# Mutating a helical minibinder against RsfS

A tryptophan on a helix near the C-terminus is the landmark of the surface discussed here. It belongs to the bacterial ribosomal silencing factor RsfS, the target for a 92-residue minibinder. All structures below were computer models, and the binding outcomes were predicted from them rather than measured.

Target sequence: MEERELLRKIIGLLDDKKGEDIVAFKINEVSSLADYILICTANSEVHARALAETLIEEMKKKGVSYIAVEGKENSQWICVDYGEIIVHIMTAASREFYHLESIWGACEKITSESIDVGK

Starting binder: SALDALIAFRLAFTQFVIFAAENIGKLKDLLPLIKLLERFAKKAAKEVMKKVDPSLSAKERKKQIKKEVEKYAEEHRDEFMKELEEIIKAQQ

Folding the sequences together gives this model.
């Protein structure tokens, strides 16, 4: 499956379950970490856990398995690693405090509004 | 395994991002920070993988990797912060 198509599927799943401020960065030209970093805001730890669990379940139904999951036990910041795409599900407070997305400020930014645009 | 090493690298990268968090706003160009993060995370992963017990289950190896990454990152925090400070000074 093409990375952009996988990214679209993940964004759609998170959006459907009321994930907020969904943004991805195409980082492959500046880092070997992944092709995309995706960041999503949850409104609570319970919501963050629910988003991660739904993502994992729905992606498994599509034949896509994660490599690693971190943070499910203390769900202010959950990371679901799909290899080419690393998904961060964070409470608003954690997202603001860690400035994770600021690191990628020079990279191409993709939102739920723009994922189907810019071809 | 290659999967374990990838997990170690990504966990380490995140730990060093946490250390850098309050200082990101002081930088005009983030590429040097990204390269610093990669360098420290690669070195962390290499050293952590030397300590991983391959006979453990995948779940137990992941727990060991997490503990060893956290230990390594804390032990090298001052070295990382010193290099970050030099990057900040170079951009002023």
């Amino acid at each position: 499956m093409e990375e952009r198509e996988l990214l679209r599927k993940i964004i759609g799943l998170l959006d459907d379950k009321k994930g907020e401020d969904i943004v991805a960065f195409k980082i492959n030209e500046v880092s070997s970490l992944a092709d995309y970093i995706l960041i999503c805001t949850a409104n609570s730890e319970v919501h963050a856990r629910a988003l991660a669990e739904t993502l994992i379940e729905e992606m498994k139904k599509k034949g896509v398995s994660y490599i690693a999951v971190e943070g499910k036990e203390n769900s202010q910041w959950i990371c679901v690693d799909y290899g080419e795409i690393i998904v961060h599900i964070m409470t608003a407070a954690s997202r603001e405090f860690y400035h994770l997305e600021s690191i990628w400020g020079a990279c191409e930014k993709i939102t739920s509004e723009s994922i189907d645009v810019g071809k | 395994s290659a999967l374990d090493a990838l997990i170690a690298f990504r966990l380490a990268f995140t730990q060093f991002v946490i250390f850098a968090a309050e200082n990101i706003g002081k930088l005009k160009d983030l590429l040097p920070l990204i390269k610093l993060l990669e360098r420290f995370a690669k070195k962390a992963a290499k050293e952590v993988m030397k300590k991983v017990d391959p006979s453990l289950s995948a779940k137990e190896r992941k727990k060991q990797i997490k503990k060893e990454v956290e230990k390594y990152a804390e032990e090298h925090r001052d070295e990382f912060m010193k290099e970050l400070e030099e990057i900040i000074k170079a951009q002023q």

Each variant was made from the best design so far, called the baseline, and compared with it. The first baseline was the starting binder, which could not be placed reliably on RsfS. Mutations always refer to the binder.

## p.Ile24Leu + p.Leu31Phe + p.Glu38Lys

This variant changed Ile24 in helix 1, plus Leu31 and Glu38 in helix 2, none with assignable contacts. With these mutations, predicted binding came out weaker than for the baseline. The placement stayed uncertain, and the charge reversal could not be separated from the hydrophobic swaps.

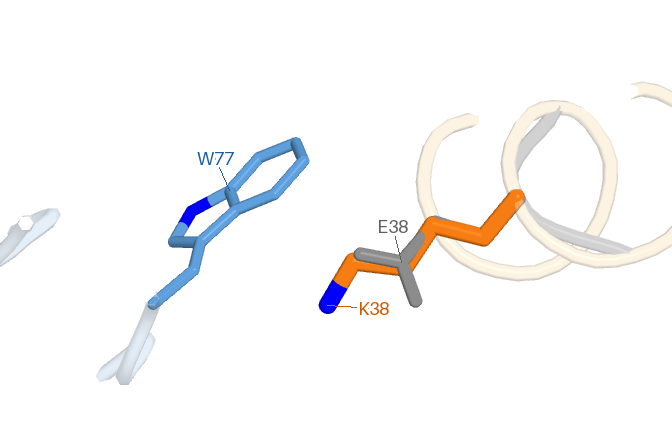
Close-up of p.Glu38Lys with target Trp77, showing the old side chain in gray, the new one in orange and the target in blue, with the old binder laid onto the new pose. These views use one predicted model apiece and draw its polar contacts as dashes; the text counts only contacts that most of the models share.

## p.Arg10Leu

Arg10 in helix 1, with no established partner, lost its charge by becoming leucine. Set against the baseline, the variant was predicted to be an inferior binder. No dependable complex emerged to explain why.

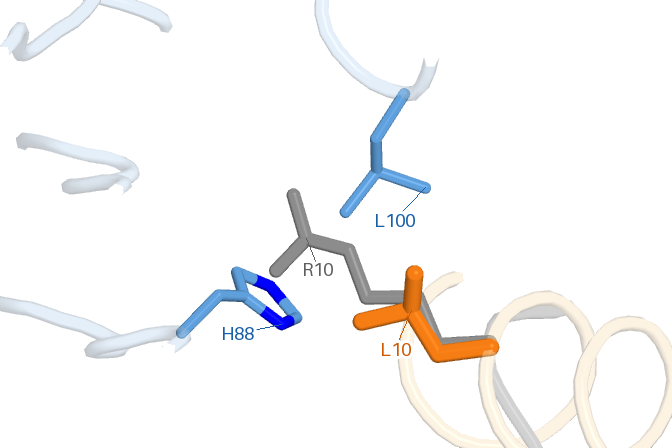
The p.Arg10Leu mutation with target His88 and Leu100, the old binder superposed on the new pose.

## p.Ile34Val

Ile34 in helix 2, its contacts unknown, was shortened by one carbon. With p.Ile34Val, the modelled binder appeared to hold the target less tightly. The docking remained too doubtful to identify any lost contact.

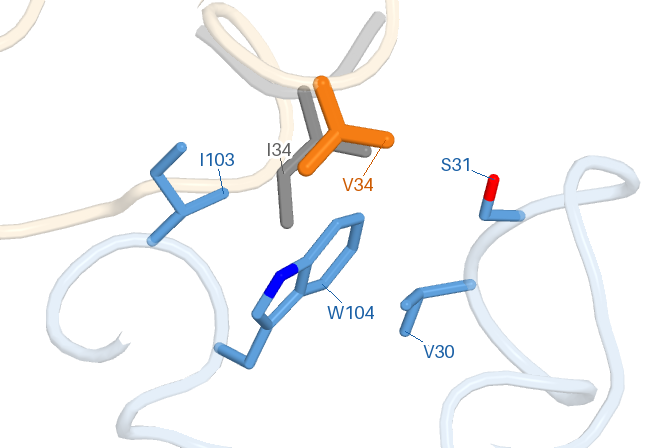
Position 34 in p.Ile34Val, with target Val30, Ser31, Ile103 and Trp104.

## p.Arg10Met + p.Thr14Leu + p.Val17Trp

Arg10, Thr14 and Val17 shared a face of helix 1 with no defined partners, and these mutations made it greasier. The computed complex was less tightly bound than the baseline's. The added hydrophobic surface did not produce a settled binding mode.

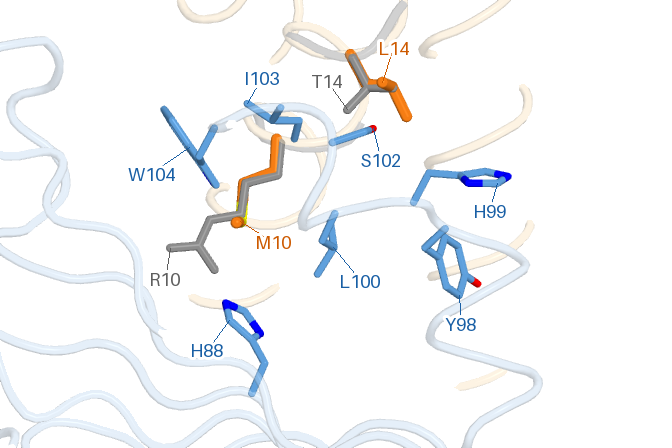
The p.Arg10Met and p.Thr14Leu mutations with target residues including His88, Tyr98 and Trp104, the old binder overlaid on the new pose.

## p.Phe13Met

Flexible methionine replaced the ring of Phe13 in helix 1, whose target neighbours were unresolved. Predicted binding came out weaker than for the baseline. Without a trustworthy orientation, the cause remained open.

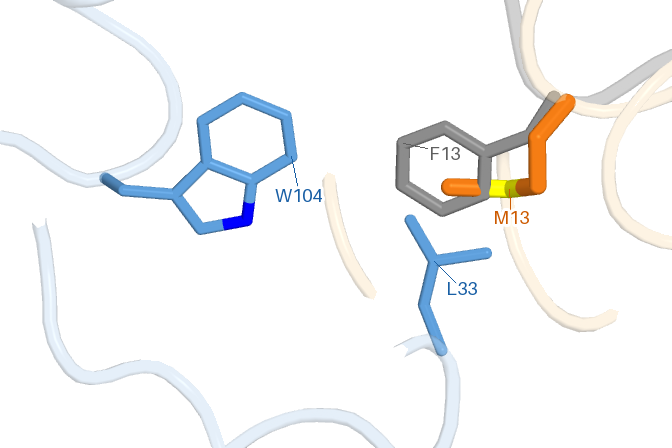
The p.Phe13Met mutation with target Leu33 and Trp104.

## p.Glu38Arg

Glu38 in helix 2, still without known contacts, had its charge reversed in isolation. Compared with the baseline, the variant's computed binding was inferior. Both variants with a positive charge here had lost, though neither gave a reliable structure to interpret.

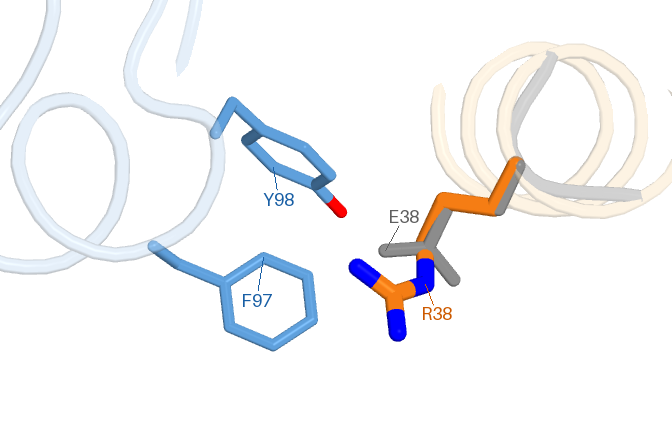
The p.Glu38Arg mutation with target Phe97 and Tyr98, the old binder aligned to the new pose.

## p.Ile34Met

The unplaced Ile34 of helix 2 became unbranched methionine. With p.Ile34Met, the binder appeared to bind less tightly in the prediction. Together with the valine result, this hinted at a preference for isoleucine's shape, but no firm contacts backed that up.

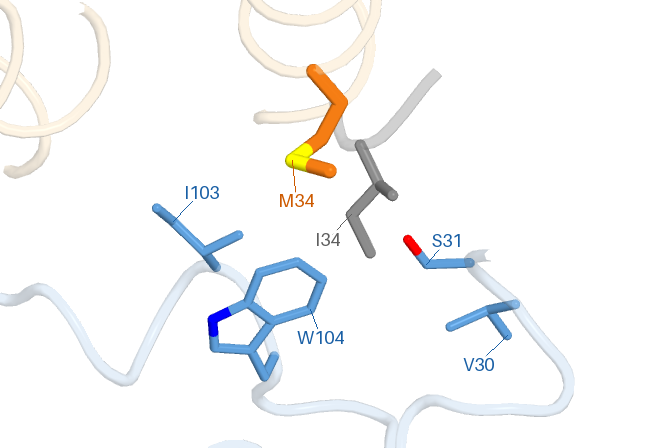
Position 34 in p.Ile34Met, with target Val30, Ser31, Ile103 and Trp104.

## p.Ile7Thr

Ile7 in helix 1, also lacking a defined partner, became the smaller, polar threonine. The modelled complex held together less tightly than the baseline's. Its geometry was too uncertain to supply a reason, and the starting sequence remained the baseline.

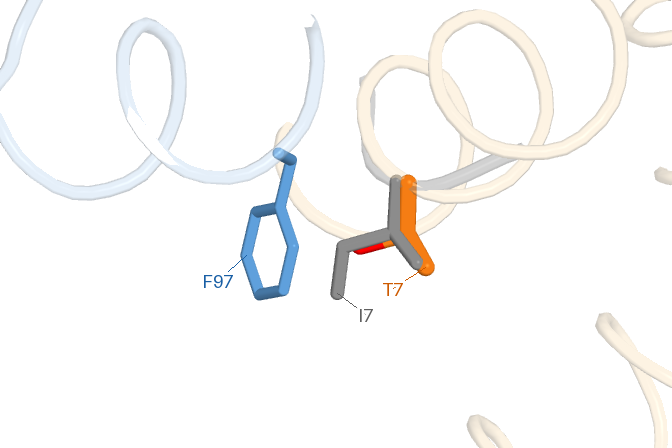
The p.Ile7Thr mutation with target Phe97, the old binder superposed on the new pose.

## p.Phe9Tyr + p.Ala21Ser + p.Leu30Pro

Phe9 and Ala21 in helix 1 each gained a hydroxyl, and Leu30 in helix 2 became proline. None had assignable contacts beforehand. With these mutations, predicted binding came out far stronger than for the baseline, and all three were carried forward.

The binder now had a well-defined position. Its Tyr9 hydrogen-bonded to target Ser32 and lay against Leu33 in the same loop, a natural fit for a ring with a polar tip. On the target's helical patch, Tyr98 met binder Ser21 and Ile103 met binder Pro30. Proline may also have adjusted the local shape of helix 2, but the gain could not be assigned to any single mutation.

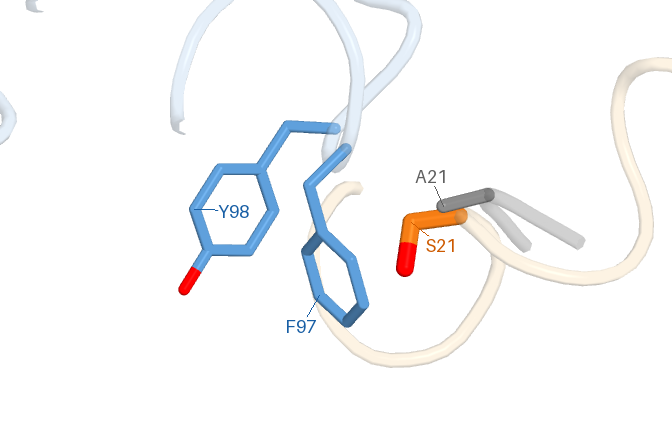
The p.Ala21Ser mutation with target Phe97 and Tyr98.

## p.Tyr9Thr

Threonine replaced Tyr9, the helix 1 partner of target Ser32 and Leu33. Against the new baseline, predicted binding was far inferior. Thr9 made no lasting contact with the target. Its hydroxyl probably sat too close to the helix to reach the loop, and it had no ring to cover the leucine. This supported keeping tyrosine, without showing how much tyrosine had gained over the original phenylalanine.

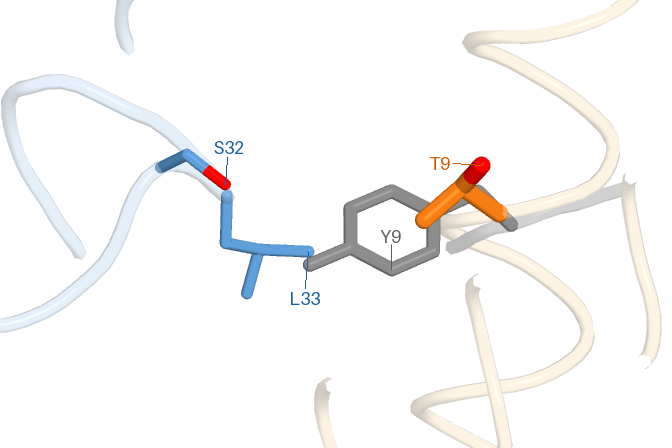
The p.Tyr9Thr mutation with target Ser32 and Leu33.

## p.Leu3Arg

Leu3, near the start of helix 1, rested against Ile67 on a target strand. With p.Leu3Arg, the modelled binder appeared to bind more tightly, and this became the baseline.

Arg3 still touched target Ile67 and added a hydrogen bond to its backbone. The likely advantage was that arginine's aliphatic stem could stand in for leucine while its tip satisfied a main-chain carbonyl.

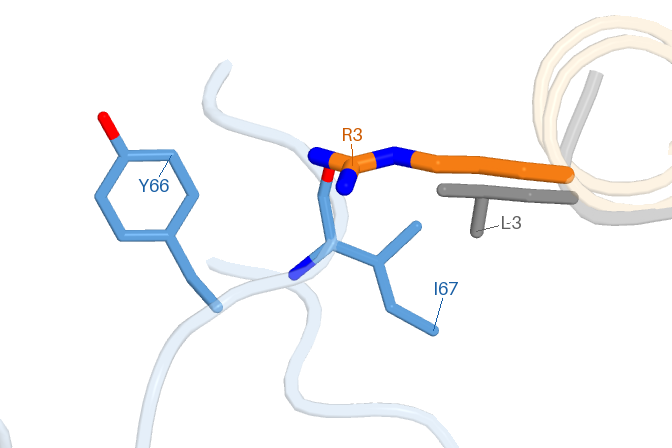
The p.Leu3Arg mutation with target Tyr66 and Ile67.

## p.Arg10Val

Valine replaced Arg10 in helix 1. In the baseline, this arginine formed a salt bridge with target Asp81, hydrogen-bonded to the backbones of Leu33 and Gly83, and leaned on Ile86. The variant's complex was predicted to be far less tightly bound.

The binder no longer had a dependable placement. A short, nonpolar side chain could replace neither the charge nor the hydrogen bonds, so the arginine had probably been anchoring helix 1 to the target.

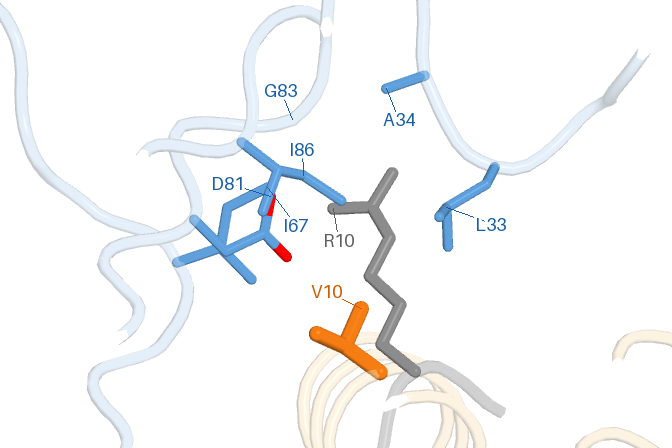
The p.Arg10Val mutation with target residues including Leu33, Asp81, Gly83 and Ile86.

## p.Gly25Leu

Gly25, at the far end of helix 1, had no persistent contact with RsfS. With p.Gly25Leu, computed binding came out stronger than for the baseline, and the mutation was kept.

Leu25 reached His99 in a target loop. Covering part of that residue plausibly extended the interface. Leucine also favors a helix much more than glycine does, which may have contributed.

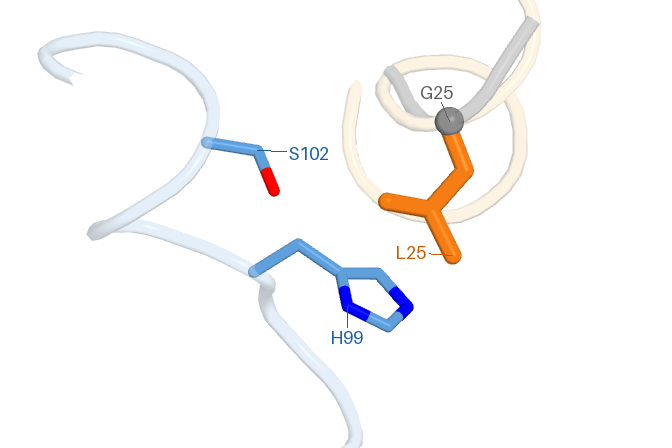
The p.Gly25Leu mutation with target His99 and Ser102.

## p.Leu6Arg

Leu6 in helix 1, which only grazed target Ile67, became arginine. Set against the baseline, the variant showed superior predicted binding and took its place.

Arg6 lay against target Ile67 and Gly83, formed a salt bridge with Asp81, and took over the backbone hydrogen bonds to Leu33 and Gly83 from binder Arg10. Arg10 left Gly83 but kept its bridge to Asp81, gaining a salt bridge with target Glu70 and contact with Cys79. Farther away, binder Leu37 met target Ile103. The likely benefit was a division of labour, with arginines a helical turn apart serving both the loop backbones and the acidic residues on the strands.

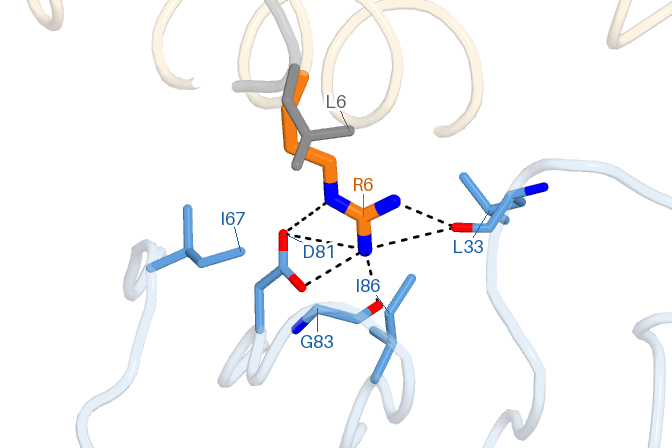
The p.Leu6Arg mutation with target Leu33, Ile67, Asp81, Gly83 and Ile86.

## p.Arg6Met + p.Leu25Glu + p.Pro30Leu

These mutations replaced Arg6, which engaged target Asp81 and the nearby backbone, Leu25, which touched target His99, and Pro30, which touched target Ile103. The modelled complex was far less tightly bound than the baseline's.

Met6 merely brushed target Ile67. Binder Arg10 returned to the Leu33 and Gly83 backbones, giving up its Glu70 salt bridge and its packing against Leu33, while binder Ile7 lost target Ala68. Glu25 still touched His99 and added a hydrogen bond to it, and Leu30 still met Ile103. The undoing of the arginine network was a plausible cause, but costs from the new charge at 25 or the missing proline could not be excluded.

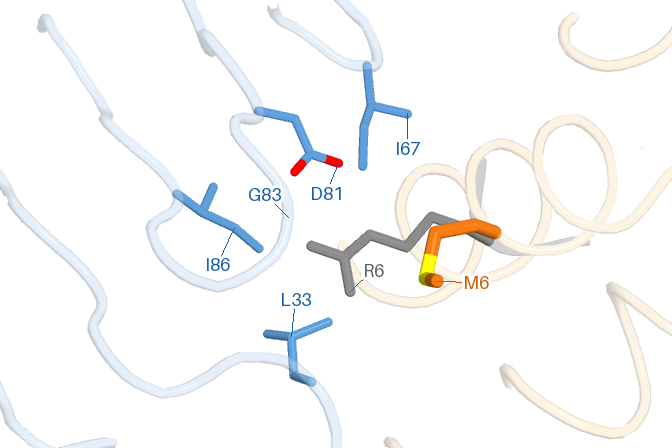
The p.Arg6Met mutation with target Leu33, Ile67, Asp81, Gly83 and Ile86.

## p.Lys35Trp

Lys35 in helix 2 made only glancing contact with target Val30. With p.Lys35Trp, predicted binding came out about equal to the baseline, so lysine stayed. Trp35 found no consistent partner, suggesting that this position lay too far toward the rim for a large ring to help.

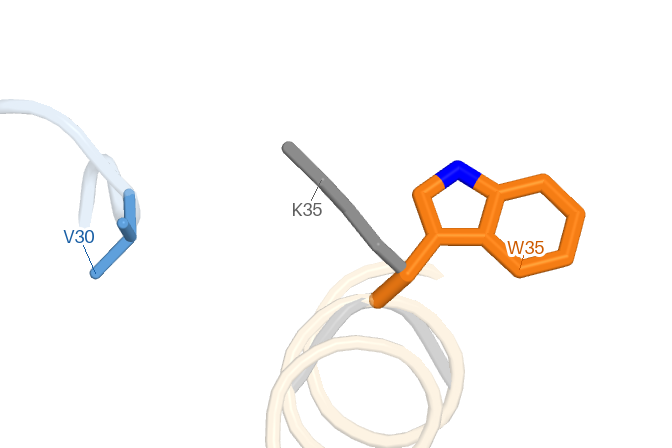
The p.Lys35Trp mutation with target Val30.

## p.Ile7Asp

Aspartate replaced Ile7 in helix 1, which sat against target Ile67 and Ala68. The variant's computed binding was essentially indistinguishable from the baseline's, and it was not adopted.

Asp7 lost those contacts and put a negative charge near target Asp81. Binder Arg6 also came off target Ile67, and binder Arg10 off target Cys79. These changes all looked unfavorable, so the contacts did not explain the neutral result. Threonine here had been predicted to weaken the starting binder, so the tolerance may have depended on the surrounding interface.

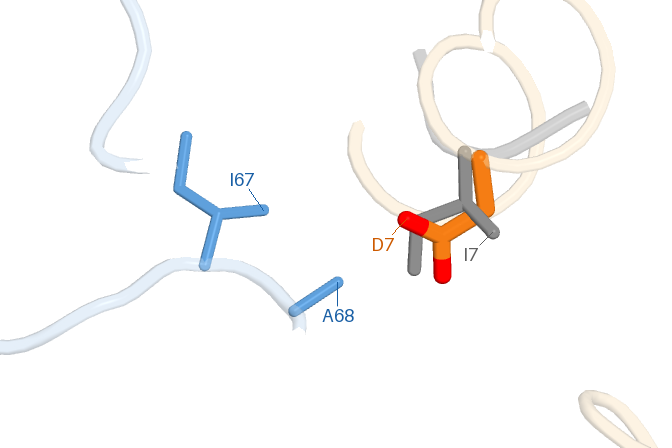
The p.Ile7Asp mutation with target Ile67 and Ala68.

## The resulting design and what RsfS wants

The best design was the p.Leu6Arg variant, carrying p.Leu3Arg + p.Leu6Arg + p.Phe9Tyr + p.Ala21Ser + p.Gly25Leu + p.Leu30Pro in all. It was predicted to bind far better than the start, with a confidently modelled interface.

Final binder: SARDARIAYRLAFTQFVIFASENILKLKDPLPLIKLLERFAKKAAKEVMKKVDPSLSAKERKKQIKKEVEKYAEEHRDEFMKELEEIIKAQQ

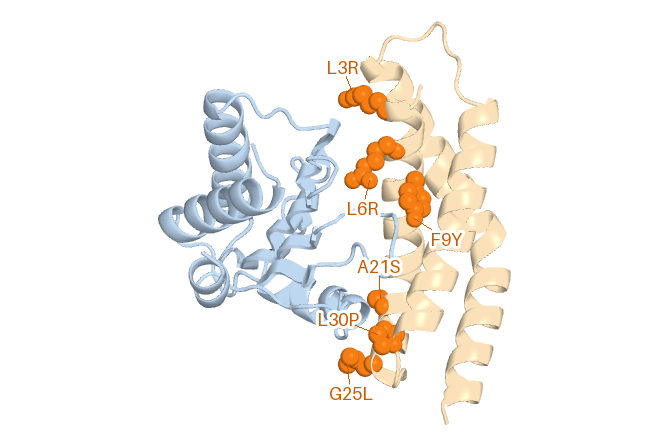
The whole final complex, with the target in pale blue, the binder in pale orange and side chains that differ from the start as orange spheres.

The predictions favored arginines at binder positions 6 and 10, facing target Asp81, Glu70 and the backbones of Leu33 and Gly83. They also favored arginine at 3 for the target's Ile67 backbone, and tyrosine at 9 for its Ser32 and Leu33. In the final model, binder Lys62 in helix 3 also paired with target Glu70, and binder Glu38 hydrogen-bonded to target Ser31 and the Ser32 backbone.

The rest of the site mostly received nonpolar side chains. Leucine was preferred to glycine at binder position 25, beside target His99. Binder Phe13, Val17, Ile24, Pro30, Ile34 and Leu37 covered the region of target Ile103 and the landmark Trp104, while binder Thr14, Ile18 and Ser21 lay over target Trp77 and Tyr98. Those roles were less certain, since none of these residues was mutated alone once the binder had a defined position.

The predictions argued against short side chains at 9 or 10, and against replacing Arg6, Leu25 and Pro30 together, while extra bulk at 35 bought nothing. Overall, they favored long, positively charged hydrogen-bond donors over the target's acidic strands, a tyrosine at its serine loop, and hydrophobic cover across its helical patch.